# Substitutions in a helical minibinder against a Bifidobacterium nucleoside 2-deoxyribosyltransferase

The binder covers a patch of Bifidobacterium nucleoside 2-deoxyribosyltransferase where helices present aromatic, aliphatic and basic side chains, bordered by loops carrying several aspartates. It is a 63-residue minibinder that lays two helices across this surface. All structures and binding changes here come from computation, not measurement.

Target sequence: METLIDENVEFTSSEPIYDFYVAGPFFTNTEVESMERLEKVLQDRHKKLFMPRFAGGQDSIAEDGGKAVFAKDVQAIRNSKAIIANLVDDDPGTLFEIGYAYALGKPVYLYNEGMEPGAKMNLMLVRSAKVILTGPADLEALLDSGEFEAVDVTIY

Starting binder: DEEIERLKEPFQEAALKLVALLVAKDRGDFGDDDELFNRLFDEVFDRFFEYSQRYYDAKRRNQ

Structure prediction before any mutation:
Amino acid sequence: METLIDENVEFTSSEPIYDFYVAGPFFTNTEVESMERLEKVLQDRHKKLFMPRFAGGQDSIAEDGGKAVFAKDVQAIRNSKAIIANLVDDDPGTLFEIGYAYALGKPVYLYNEGMEPGAKMNLMLVRSAKVILTGPADLEALLDSGEFEAVDVTIY
Amino acid sequence: DEEIERLKEPFQEAALKLVALLVAKDRGDFGDDDELFNRLFDEVFDRFFEYSQRYYDAKRRNQ
Repeated sequence: METLIDENVEFTSSEPIYDFYVAGPFFTNTEVESMERLEKVLQDRHKKLFMPRFAGGQDSIAEDGGKAVFAKDVQAIRNSKAIIANLVDDDPGTLFEIGYAYALGKPVYLYNEGMEPGAKMNLMLVRSAKVILTGPADLEALLDSGEFEAVDVTIY
Repeated sequence: DEEIERLKEPFQEAALKLVALLVAKDRGDFGDDDELFNRLFDEVFDRFFEYSQRYYDAKRRNQ
């Protein structure tokens, strides 16, 4: 019998396959370029990544309404140690991935390129985040030394 | 674009409902009643997918 808090889950869980589930939109050139900058930092450091934009299955979307792609992505979130999510264009599909990962207890890394000190950020995103990164340099610093200069945000 | 902005909130609402349903499934709230879960999933997912398509179609038109 399972409960909302089940201490035995840790004994039966398979270990995560991926270091990061890499969330973010890829429908415009600007989005793809932003994703590529994020992915390059992780790839250069040999992180194990699930990257939905390369995962395939788009050919079958018309046949099943996207359910197979969705199931693959959900399972990949479950099999990841953490999620890193690119907030470019405030993509609601990315917000789904963040919300689900947070509910599973996965650390949430937010990546918001070009964000300046004092930038407004939604309260739910701020309080969900383990870390908020403003671009590739912040992510490099975090991965290489474990430290980076935190940026101030204005919660709204 | 006005349509993109108008679609964000209903898309986000649909996304949050889908998250809630998946979390409930993961917690075991449906037990062995796979038919109930699948029925609710189809309803919630189809709504989510409808808004997703409308939102991204609007973004593609304005690119």

## 1. Val19Leu

Val19, in the binder's first helix, sits against target Phe96, Gly99 and Tyr100. Against the starting design, Val19Leu is predicted to make a much better binder, and it becomes the running best.

Leucine touches the same residues, but its longer reach probably fills the space over the glycine more snugly. Elsewhere, binder Gln63 gains a hydrogen bond to the backbone of target Asn29, while binder Gln12 leaves target Leu95.

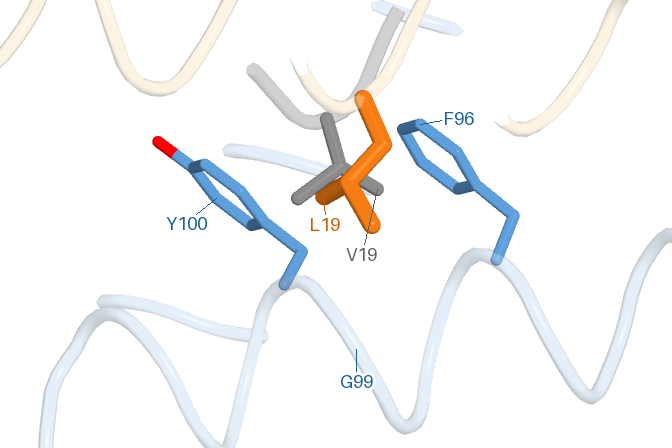
Val19Leu beside target Phe96, Gly99 and Tyr100, with the old side chain gray, the new one orange and target residues blue. Dashes in these pictures mark polar contacts in a single prediction; the text follows the consensus of the predictions, so the two can differ.

## 2. Phe11Leu/Phe45Leu/Tyr56Phe

Binder Phe11, in the first helix, rests on target Pro92. In the second helix, Phe45 covers target Gly66, Lys67 and Phe70, while Tyr56 contacts target Phe27 and Asp91, hydrogen-bonding to the latter. The variant's predicted affinity trails far behind that of the running best.

No reliable bound arrangement emerges. Shrinking two aromatic side chains and removing a hydroxyl could each hurt, but their effects cannot be separated.

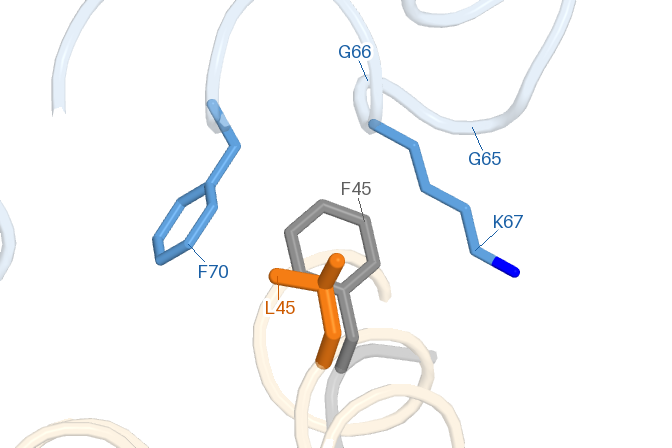
Phe45Leu with target Gly65, Gly66, Lys67 and Phe70.

## 3. Tyr56His

This trial changes only binder Tyr56, the partner of target Phe27 and Asp91. Tyr56His is predicted to render the binder more potent, and it is carried forward alongside Leu19.

Histidine keeps the packing and the hydrogen bond to Asp91. A smaller polar ring may fit this acidic edge more comfortably, though the contacts alone don't explain the gain.

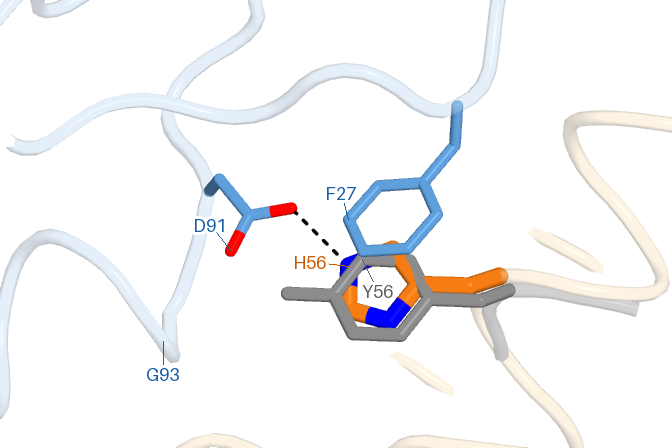
Tyr56His with target Phe27, Asp91 and Gly93.

## 4. Ala15Leu/Arg60Phe/Gln63Tyr

Binder Ala15 grazes target Pro92 and Phe96, and Arg60, late in the second helix, leans on target Phe27. The binder's terminal Gln63 touches target Thr28 and hydrogen-bonds to the Asn29 backbone. Compared with the running best, the combination produces much looser predicted binding.

Its placement on the target is uncertain. Crowding at position 15 or lost polar groups near the C-terminus could be responsible.

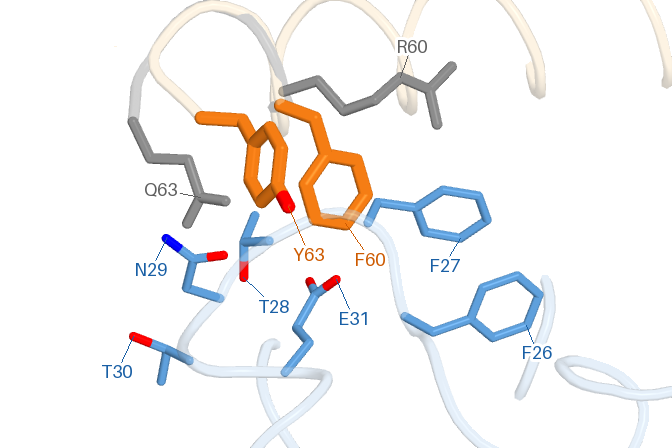
Gln63Tyr and Arg60Phe, overlaid on the earlier design's pose, near the target stretch from Phe26 to Glu31.

## 5. Phe41Glu

Phe41, in the binder's second helix, lies against target Lys67 and Phe70. Predicted affinity after Phe41Glu is sharply reduced.

Glutamate only brushes Phe70 and forms no salt bridge with Lys67. Binder Lys59 picks up packing against target Asp89, but that seems poor compensation for trading a broad nonpolar ring for a charge.

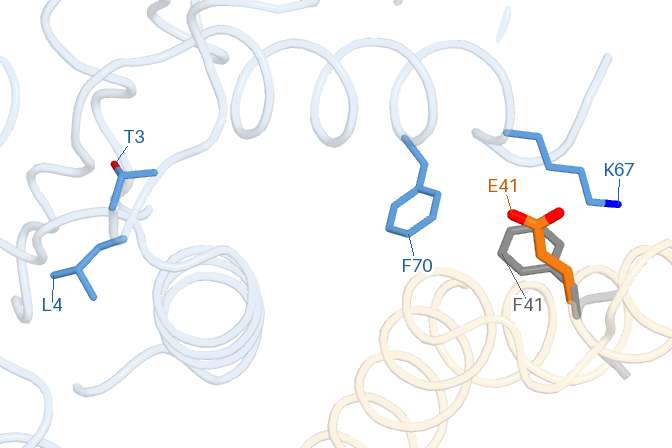
Phe41Glu with target Thr3, Leu4, Lys67 and Phe70.

## 6. Phe49Leu

Two turns farther along, binder Phe49 spans target Ile61, Gly65 and Gly66. With Phe49Leu, the computed outcome is essentially no change in binding, so the running best stands.

Leucine retains only Gly65, and the salt bridge from binder Asp46 to target Lys67 disappears. This spot apparently tolerates a smaller hydrophobic residue.

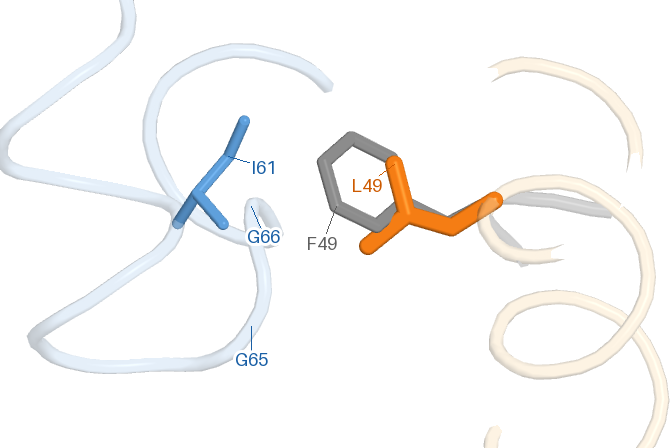
Phe49Leu with target Ile61, Gly65 and Gly66.

## 7. Asn38Gln

Asn38, in the binder's second helix, has no persistent contact with the target. Against the running best, Asn38Gln is predicted to leave binding about the same, and it is not kept.

Glutamine finds no lasting partner either, so lengthening the amide side chain probably has little to offer.

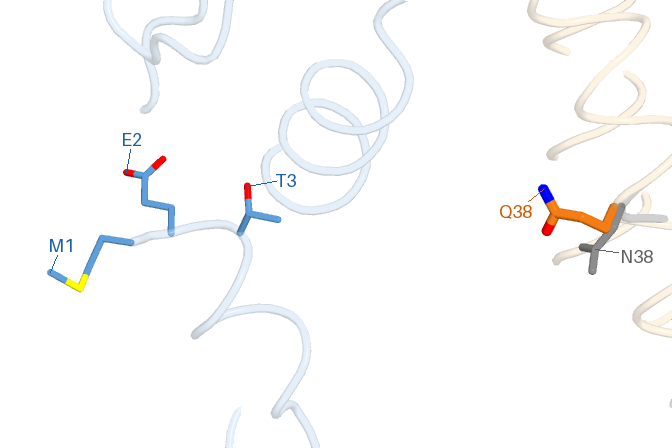
Asn38Gln near target Met1, Glu2 and Thr3.

## 8. Arg60His

Here binder Arg60, which packs against target Phe27, changes on its own. The predicted affinity with Arg60His falls far short of the running best's.

Histidine makes no steady target contact. The binder also loses the His56 hydrogen bond to target Asp91, Gln12 packing on target Pro92, and Phe49 packing on target Gly66. Arginine's long chain and flat, charged tip can lie along an aromatic ring, and that contact may steady the whole binder.

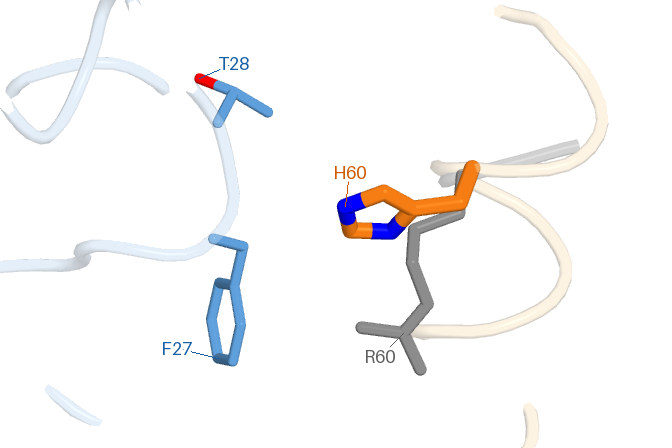
Arg60His with target Phe27 and Thr28, the old binder overlaid on the new pose.

## 9. Asp42Pro

Asp42, in the binder's second helix, forms a salt bridge with target Lys67. Asp42Pro is predicted to make the binder neither appreciably more nor less potent, and Asp42 stays.

Proline has no stable target contact, and neighboring binder Phe41 loses its packing on Lys67. The salt bridge seems dispensable, perhaps because binder Asp46 can pair with the same lysine. Proline usually strains a helix, so I would treat this tolerance cautiously.

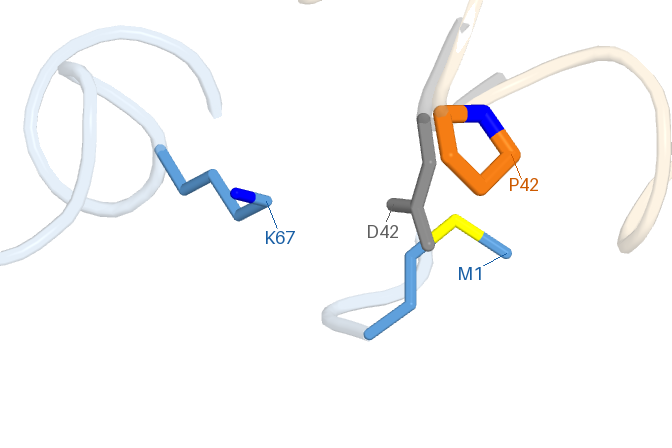
Asp42Pro with target Met1 and Lys67.

## 10. Lys8His/Asp26Tyr/Asp42Tyr

In the binder's first helix, Lys8 pairs with target Asp90, while Asp26 forms a salt bridge to target Arg78 and hydrogen-bonds to and packs against Tyr100. Binder Asp42 pairs with target Lys67. Together, the substitutions give far looser modelled binding than the running best.

His8 hydrogen-bonds to Asp90's side chain and backbone and touches Pro92. Tyr26 contacts the target's Phe11 and Leu104 instead of its old partners, and Tyr42 packs on Lys67, which binder Phe41 no longer does. Since the Asp42 bridge was expendable in trial 9, losing Asp26's polar contacts is a plausible cause, though not an isolated one.

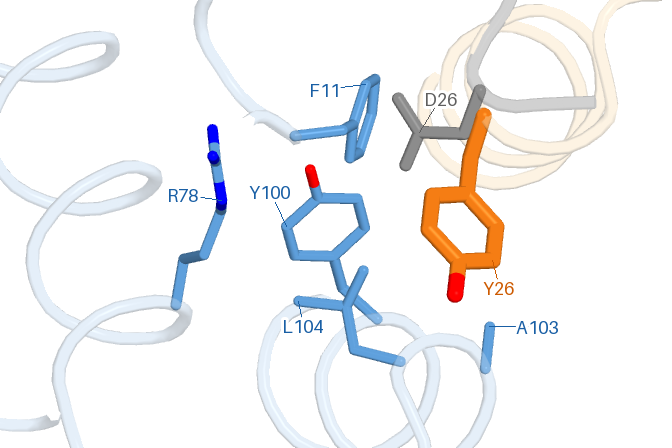
Asp26Tyr with target Phe11, Arg78, Tyr100, Ala103 and Leu104.

## 11. Arg60Asn

Binder Arg60, resting on target Phe27, now becomes a short, neutral amide. Computed affinity after Arg60Asn is greatly reduced.

The complex has no dependable pose. Like histidine, asparagine lacks arginine's reach and reliable positive charge, and either may matter here.

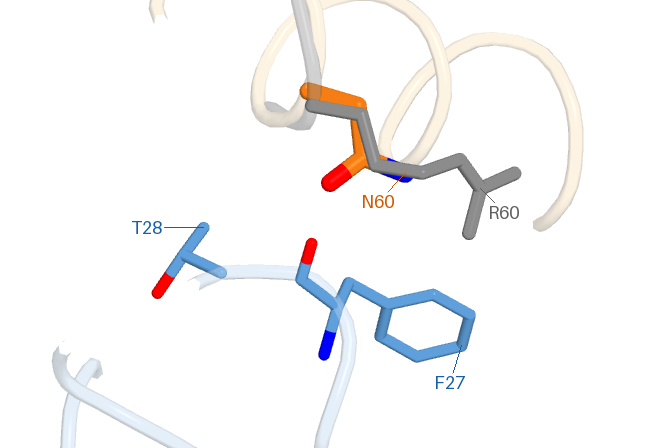
Arg60Asn with target Phe27 and Thr28.

## 12. Asp46Ser

Asp46, in the binder's second helix, also forms a salt bridge to target Lys67. Changing it to serine brings no real change in predicted binding, and the running best remains.

Serine has no steady partner. As with Asp42, the remaining aspartate may suffice, or these charge pairs may simply contribute little.

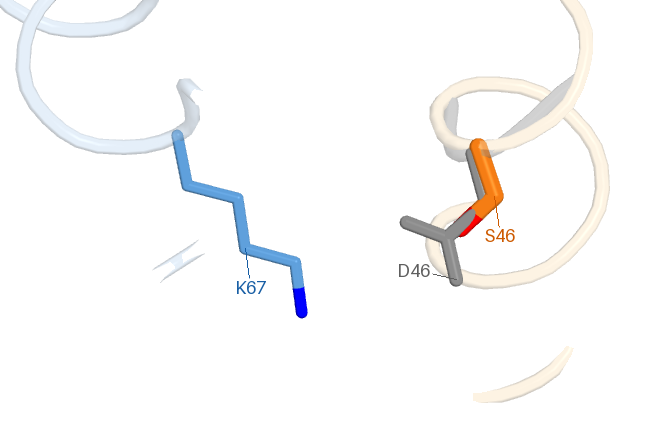
Asp46Ser with target Lys67.

## 13. Ala15Gly

Ala15, in the binder's first helix, lightly touches target Pro92 and Phe96. Ala15Gly is predicted to leave the binder about as good as the running best, and it is not adopted.

Glycine just grazes Phe96. Binder Lys59 gains packing on target Asp89, while His56 loses packing on target Asp91. The alanine methyl group appears to add little.

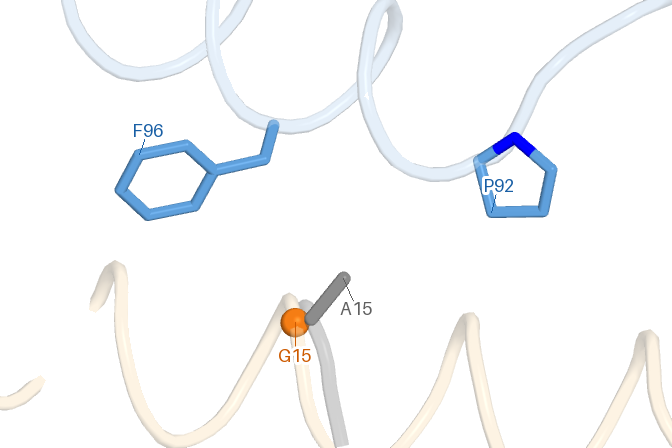
Ala15Gly with target Pro92 and Phe96.

## 14. Asp26Tyr/Phe45Gln/Arg60Phe

Binder Asp26 engages target Arg78 and Tyr100, Phe45 covers target Gly66, Lys67 and Phe70, and Arg60 meets target Phe27. The affinity predicted for this trio lies far below that of the running best.

No trustworthy binding mode is found. Losing Arg60 might be enough, judging from trials 8 and 11, so this says little about the other positions individually.

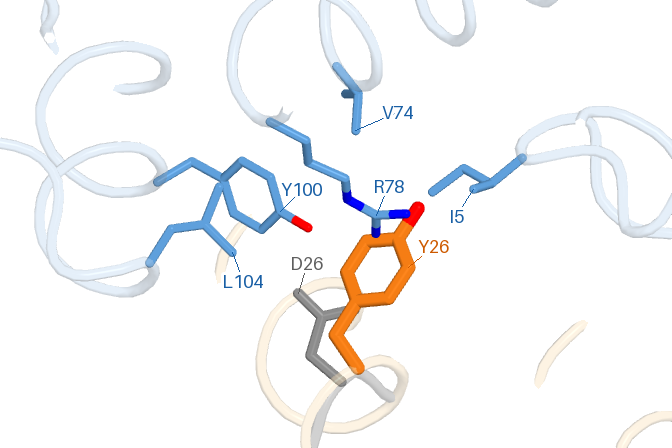
Asp26Tyr, overlaid on the earlier design's pose, with target Ile5, Val74, Arg78, Tyr100 and Leu104.

## 15. Phe37His/Phe41Val/Arg60Lys

In the binder's second helix, Phe37 has no lasting target contact, Phe41 lies on target Lys67 and Phe70, and Arg60 on target Phe27. These substitutions are predicted to render the binder far less potent.

The variant cannot be placed with confidence. Lysine keeps the charge at position 60, but valine removes the ring at 41 at the same time, so whether lysine can stand in for arginine remains open.

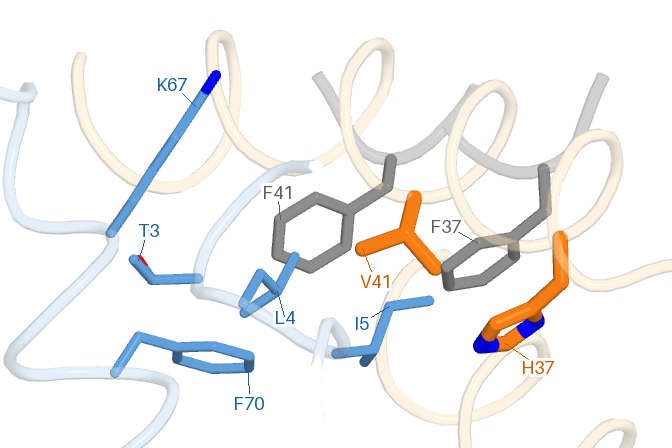
Phe41Val and Phe37His with target Thr3, Leu4, Ile5, Lys67 and Phe70.

## 16. Lys8Tyr/Phe37Tyr/Asn38Glu

Binder Lys8 packs against target Asp90 and forms a salt bridge with it, while binder Phe37 and Asn38 have no steady target partners. Compared with the running best, this set produces tighter predicted binding, and all three substitutions are kept.

Tyr8 hydrogen-bonds to the Asp90 backbone and packs on Asp90 and Pro92, whereas Tyr37 and Glu38 make no lasting contact. Binder Ala15 settles onto target Pro92 as Tyr55 leaves it, and binder Leu22 reaches target Val74. Tyr8 is a tempting explanation, but it is never tested alone, and His8 makes similar contacts in the much poorer trial 10 variant.

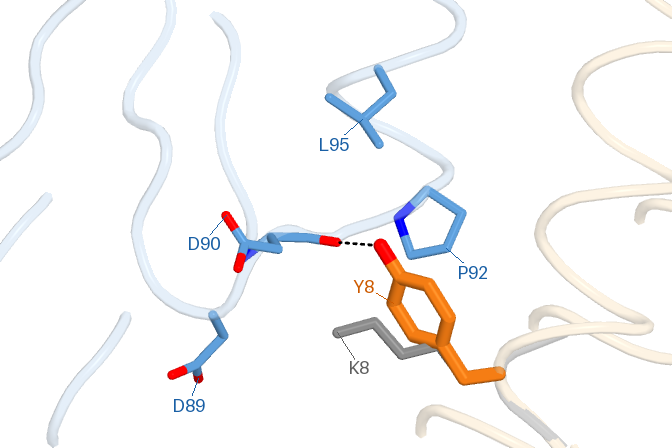
Lys8Tyr with target Asp89, Asp90, Pro92 and Leu95.

## The final design and what the target wants

The best design overall combines Lys8Tyr/Val19Leu/Phe37Tyr/Asn38Glu/Tyr56His. It has a confidently modelled interface and is predicted to bind far better than the start.

Final binder: DEEIERLYEPFQEAALKLLALLVAKDRGDFGDDDELYERLFDEVFDRFFEYSQRYHDAKRRNQ

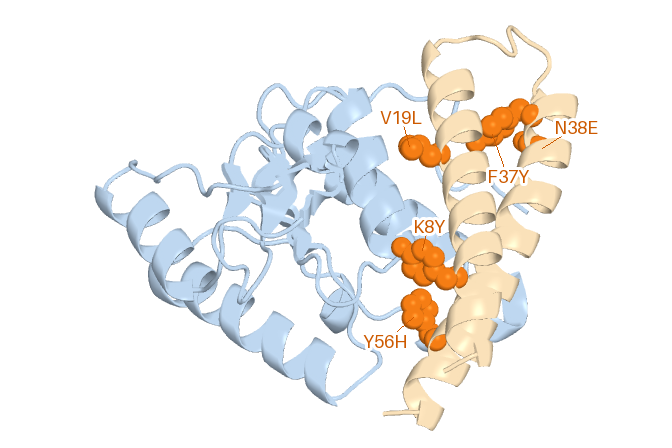
The whole final complex, with the target pale blue, the binder pale orange and side chains that differ from the start as orange spheres.

The predictions favor a hydrophobic center, with binder Leu19 over target Phe96, Gly99 and Tyr100, and binder Phe41 against target Phe70. At the target's Phe27 and Asp91, they favor a long arginine at binder position 60 and a compact, hydrogen-bonding histidine at 56. These four positions have the clearest support from single substitutions.

The evidence is less direct for binder Tyr8 by target Asp90 and Pro92, binder Phe45 on target Phe70, and binder Asp26 between target Arg78 and Tyr100, since these positions change only in combinations. Binder positions 15, 38, 42, 46 and 49 tolerate the single substitutions tried, and neither salt bridge to target Lys67 appears essential on its own.

The predictions argue against an acidic residue at binder position 41, shorter polar side chains at 60, and giving up several established contacts at once.